# A nanobody against a Brucellaceae ribbon-helix-helix protein

The starting design was a nanobody set against the helices and adjoining loops of a putative DNA-binding ribbon-helix-helix protein from Brucellaceae.

Starting nanobody: QVQLVESGGGLVQAGGSLRLSCTASGRTLSTFNVAWFRQAPGKEREFLATVYHIGDSTYYMDSVKGRFTISRDKGKNTVYLQMDSLKPEDTAVYYCTAVSLIQGGRLYWGQGTQVTVSS

Target: MSEKTAPLASTTARSKARLRKHSITLHGHATSFSLEDAFYDIIVEIAAQNGQSLASLIAMIDDERDRENNLSSSLRLYALDWVLSKTGL

Modelled complex:
Amino acid sequence: MSEKTAPLASTTARSKARLRKHSITLHGHATSFSLEDAFYDIIVEIAAQNGQSLASLIAMIDDERDRENNLSSSLRLYALDWVLSKTGL
Amino acid sequence: QVQLVESGGGLVQAGGSLRLSCTASGRTLSTFNVAWFRQAPGKEREFLATVYHIGDSTYYMDSVKGRFTISRDKGKNTVYLQMDSLKPEDTAVYYCTAVSLIQGGRLYWGQGTQVTVSS
């Protein structure tokens, strides 16, 4: 069966585990990170809840992160923090 | 490194109120989840409440829910524990703790502040 051009609502059935590369400008510098859609979607949701742009949130995370962790790892940890805040763990 | 200093403890009559403060230096608490614990003489350390940095959501143990309120003042780099309807059983040393997963995940502890509730 070939890929279907279903209505936009049904295209939300994409794999949440798919790793995607993203490019973004942080503080005037181009940078990239790779993040699975499940984590990326959480980062987008956090930015929306905070009333800030995605770039602004990611810049803050990049500024605050332990430099032994790359940006992708720090974004996953930030998404985990969000899950903890929702579950009381 | 982060240093946490608790304050606001003291002697209070049963039914009274106290507000504890946990002020951080060295780094802002902007990415830290902050919790309060207490330890009474001869007892194990007891978790009480957490405030999470994302959304400032909170979690309380049943023993203090409805009497204690945890909150954060980002401008003062301080977390508070408002304690109302205090009971003699609340007598303990109160500690704040802080951890930031994106800043290495180390758990920091304050030195504690004594709360004594007289009957």

All structures were modelled, and every outcome came from comparing predicted interfaces, with nothing measured. Numbering runs sequentially along each chain, following no antibody scheme, and residues are the nanobody's unless marked as the target's.

In CDR1, T31 rested on target E64 and N33 hydrogen-bonded to target D81. CDR2 placed H53 and I54 against target Y78 and D81, with Y52 and Y59 near the target's C-terminus. In CDR3, I102 lay among target I61, S74, L77 and Y78, its backbone hydrogen-bonded to that of target D66.

## CDR1 and its neighbours

The first candidate, R27G in CDR1, was predicted to be very harmful. R27 had only grazed target E64, yet the variant could not be placed reliably. So slight a contact does not explain the loss.

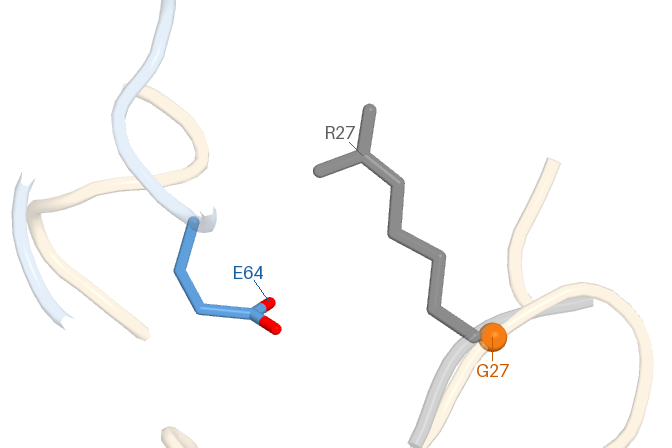
R27G overlaid on the earlier pose near target E64, with the old side chain gray, the new residue orange and the target blue. Throughout, dashed lines are the polar contacts of just the one model drawn; the discussion ignores those that don't recur across predictions.

Together, S30I and N33R in CDR1 and I54F in CDR2 were predicted to improve binding. I30 packed against target M60 and E64, where serine had hardly reached. R33 exchanged the bond to target D81 for one to the target L89 backbone, and F54 added target S85 to isoleucine's contacts. Larger side chains plausibly covered more surface, though none can be credited alone. This became the reference, the best design so far and the basis for subsequent candidates.

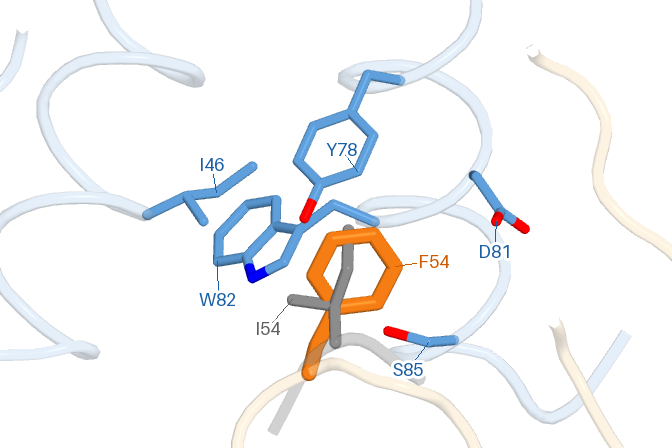
I54F among target I46, Y78, D81, W82 and S85.

## CDR3 and the flanking loops

With L101Y in CDR3, the nanobody was expected to be a weaker binder and was set aside. Tyrosine kept leucine's contact with target D81 and added target L84, while R27 gained a salt bridge to target E64. These gains leave the decline unexplained.

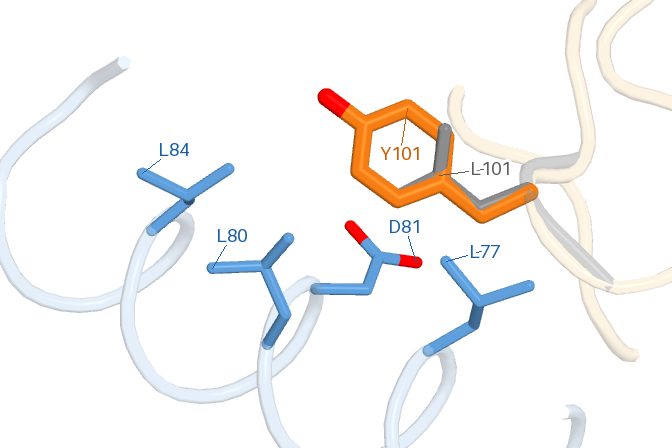
L101Y beside target L77, L80, D81 and L84.

Combining Y52Q in CDR2 with L101F and G104L in CDR3 was predicted to impair binding severely. The original residues had met target S85, D81 and, faintly, D66, respectively. No dependable pose remained, perhaps because the added bulk crowded CDR3.

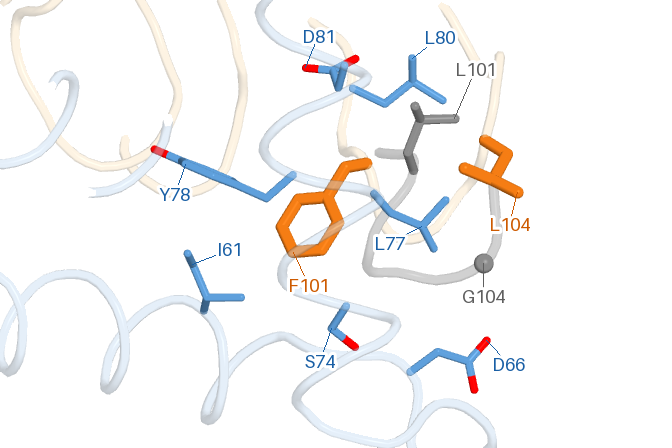
L101F and G104L with target D66, L77, L80 and D81.

I30S, Y52K and I102A, spanning all three loops, were predicted to be very harmful, leaving the complex uncertain. Alanine could hardly fill the space I102 had occupied among target I61, L77 and Y78, although the other replacements may also have contributed.

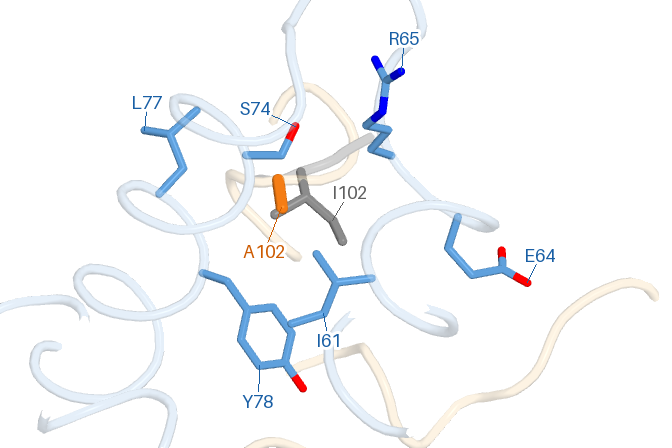
I102A facing target I61, S74, L77 and Y78.

Q103Y in CDR3 was predicted to be harmless but no improvement, so the reference stood. Glutamine's hydrogen bond to target E64 gave way to packing on target D66. R27 picked up a salt bridge to target E64, possibly compensating.

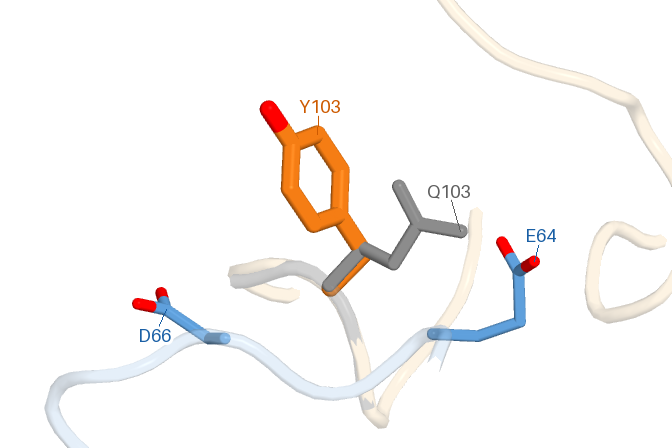
Q103Y near target E64 and D66.

The candidate carrying T31K, Y52T and I102K was expected to be a much weaker binder. It had no credible pose. T31 had lain against target M60 and E64, and I102 in a largely nonpolar patch, where burying a charged lysine would probably be costly.

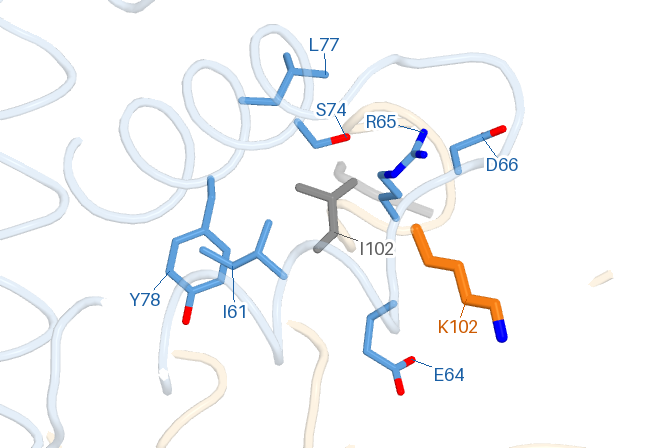
I102K among target I61, S74, L77 and Y78.

In CDR1, I30F was predicted to be neutral and was not kept. The ring held the contact with target M60 but lost target E64, suggesting that this site accepted more than one hydrophobic shape.

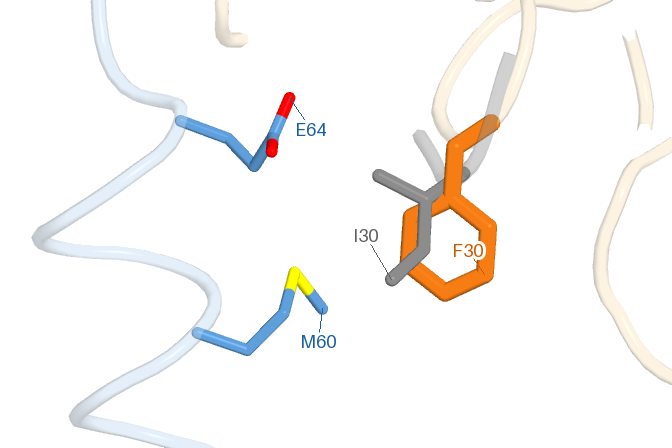
I30F beside target M60 and E64.

## Around the target's C-terminal helix

Y52S in CDR2 was predicted to be helpful and entered the reference. Tyrosine had packed on target S85, which serine only brushed. R33 now lay against target L84 and S85, and framework F47 reached target G88, while F54 left target Y78, D81 and W82. Removing the ring may have let the surrounding residues settle differently.

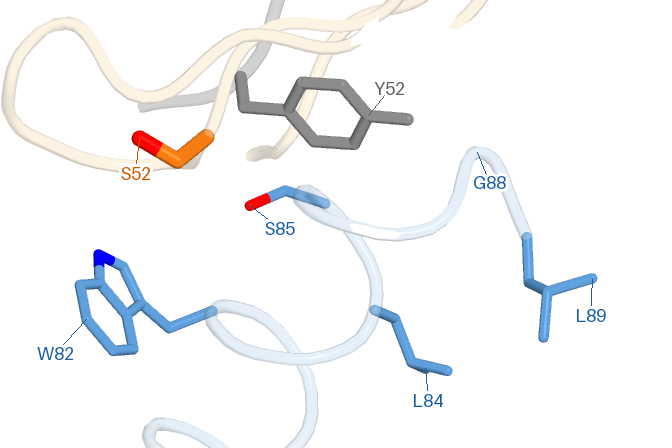
Y52S with target W82, L84, S85, G88 and L89.

The CDR2 pair D56H and Y59D was predicted to impair binding greatly. Whereas D56 had skimmed target Q49, histidine engaged target W82, S85 and K86. However, position 59 lost its packing on target K86, T87 and G88, and CDR1 lost contacts with target M60 and E64. Those losses apparently outweighed the gains.

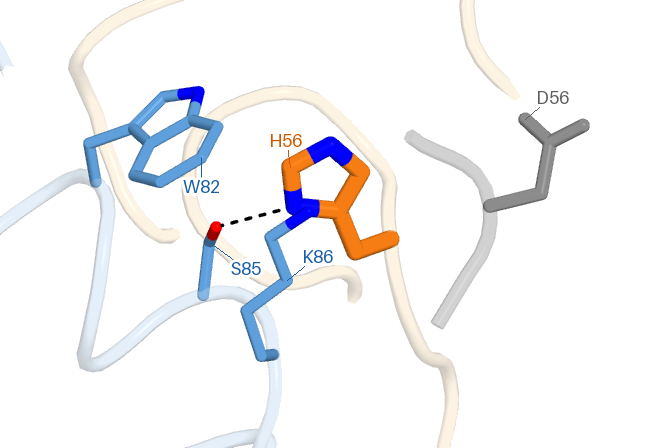
D56H near target W82, S85 and K86, with the old binder overlaid on the new pose.

R33F in CDR1 with S57E in CDR2 was predicted to be very harmful and gave no trustworthy complex. In this reference, R33 formed a salt bridge with target D81 and bonded to the target L89 backbone, neither of which a phenyl ring can do. S57's hydrogen bond to target K86 was also at stake.

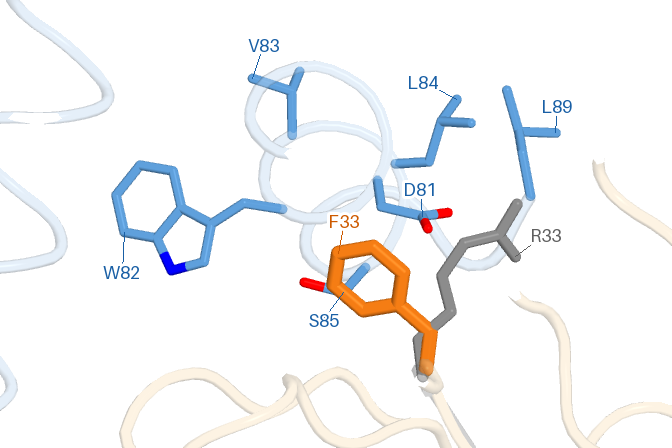
R33F overlaid on the earlier pose beside target D81, L84, S85 and L89.

Predicted binding was essentially unchanged by Q103K, which was not adopted. Lysine replaced glutamine's hydrogen bond to target E64 with a salt bridge and a bond to its backbone, while H53 lost a bond to the target Y78 backbone. Like the tyrosine candidate, it suggested a tolerant position.

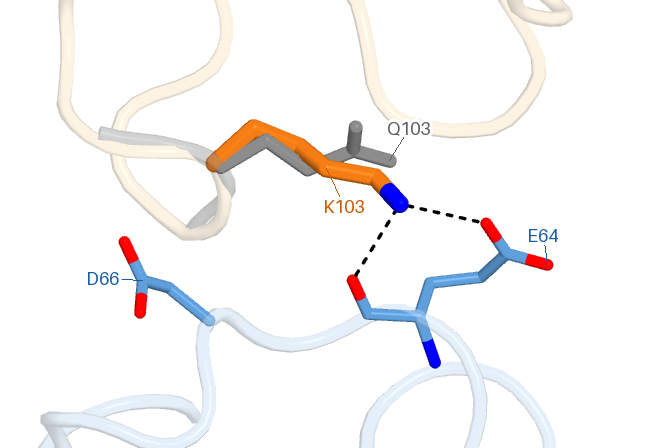
Q103K beside target E64 and D66.

A much weaker binder was expected from T58I and Y59Q in CDR2 plus G104S in CDR3. Its placement was unresolved. T58 and G104 had made little or no contact, so losing the Y59 ring from the target's tail is a plausible cause, though altered loop shape is another.

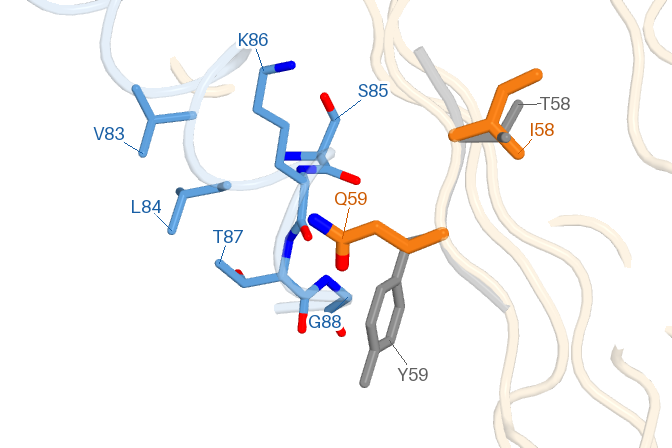
Y59Q and T58I overlaid on the earlier pose near target K86, T87 and G88.

V51T and S57L, both in CDR2, were predicted to improve binding and were carried into the reference. Position 51 stayed marginal to target S85. Leucine traded serine's hydrogen bond to target K86 for packing on target W82 and K86, whose ring and aliphatic stem could suit a nonpolar partner. F54 also gained target I46, and framework K74 hydrogen-bonded to target N50. Neither replacement was tested alone.

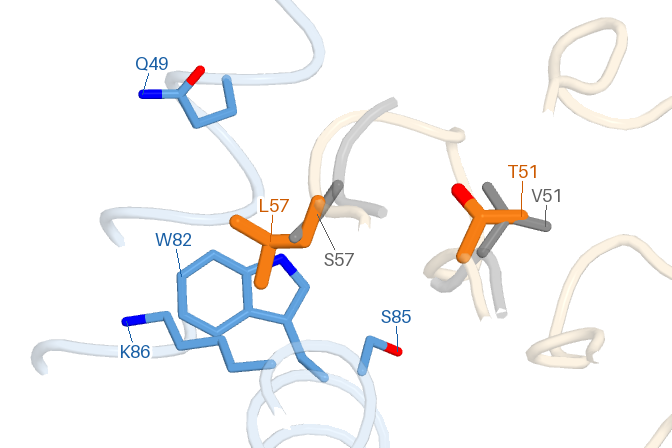
S57L and V51T with target Q49, W82, S85 and K86.

## The surface around target D81

R33M, F54V and Y59G together were predicted to be highly harmful, and no convincing pose emerged. They removed the charge facing target D81, the ring against target I46, N50 and L57, and the ring on the target's tail, so the blame cannot be apportioned.

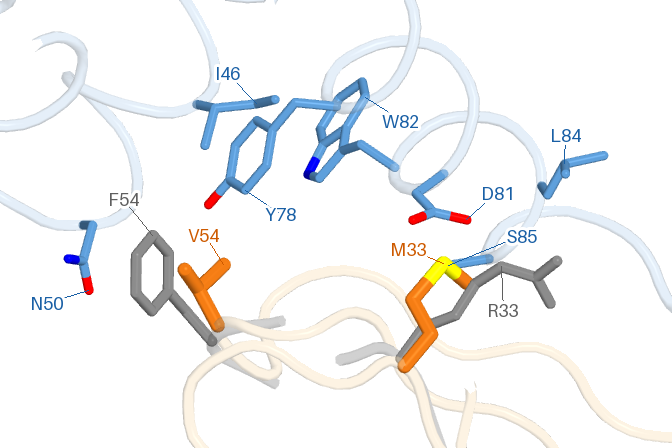
R33M and F54V overlaid on the earlier pose near target I46, N50, D81 and L84.

Pairing R33N with D56G was predicted to impair binding sharply. Asparagine hydrogen-bonded to target D81 but lacked arginine's salt bridge and its reach to target L84 and L89. Glycine gave up D56's packing on target Q49 and its hydrogen bond to target W82. Either loss could have mattered.

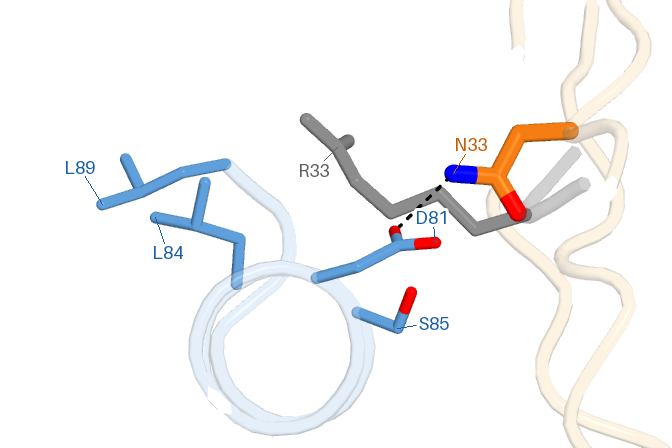
R33N with target D81, L84, S85 and L89.

The candidate with R33Y, T51Q and F54Y was expected to be a far weaker binder, with no reliable binding mode. It removed the charge opposite target D81, enlarged a residue barely meeting target S85, and added a hydroxyl near nonpolar target I46 and L57. Any of these might have fitted poorly.

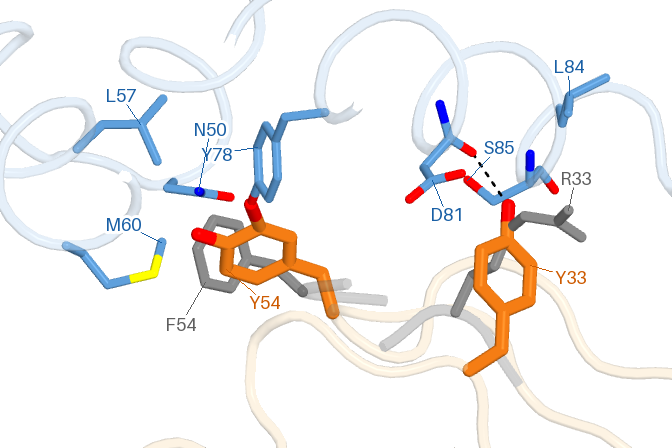
F54Y and R33Y with target N50, L57, D81 and L84.

S100F in CDR3 was predicted to be very harmful. Serine had only lightly touched target D81, and the variant found no secure pose. There may have been no room for a ring, though the contacts cannot establish this.

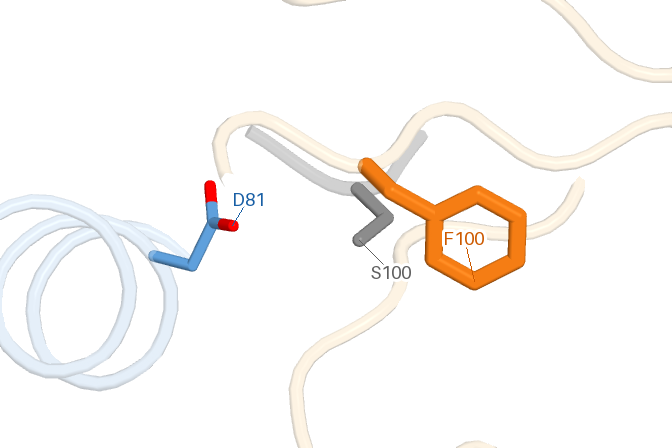
S100F beside target D81.

## The whole interface

The best design, predicted to be a much stronger binder than the start, carried S30I, N33R, V51T, Y52S, I54F and S57L, and its interface was modelled with confidence.

Final nanobody: QVQLVESGGGLVQAGGSLRLSCTASGRTLITFRVAWFRQAPGKEREFLATTSHFGDLTYYMDSVKGRFTISRDKGKNTVYLQMDSLKPEDTAVYYCTAVSLIQGGRLYWGQGTQVTVSS

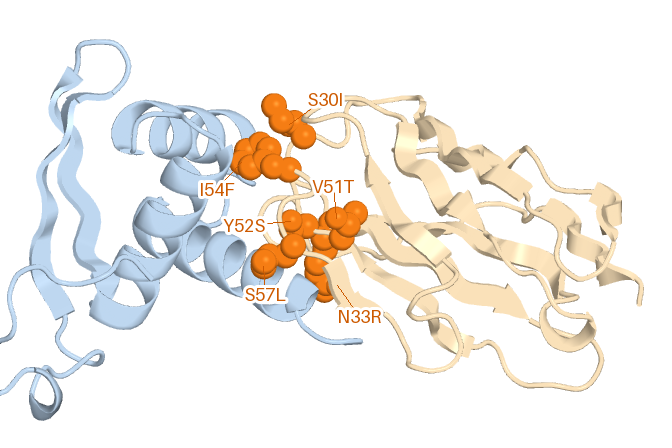
The final complex, with the target pale blue, the nanobody pale orange and side chains differing from the start as orange spheres.

The predictions favored nonpolar side chains along the target's helices: I102 against target I61, L77 and Y78, leucine over tyrosine at 101, isoleucine or phenylalanine at 30 on target M60, F54 by target I46, and binder L57 on target W82. They also favored arginine at 33 between target D81 and L89, a small serine at 52, and tyrosine at 59 along the target's tail. Support for positions 33, 54, 57, 59 and 102 came only from combined replacements.

Position 103 accepted varied chemistry without predicted gain. The predictions argued against glycine at 27, phenylalanine at 100, and combinations that removed R33, Y59 or I102.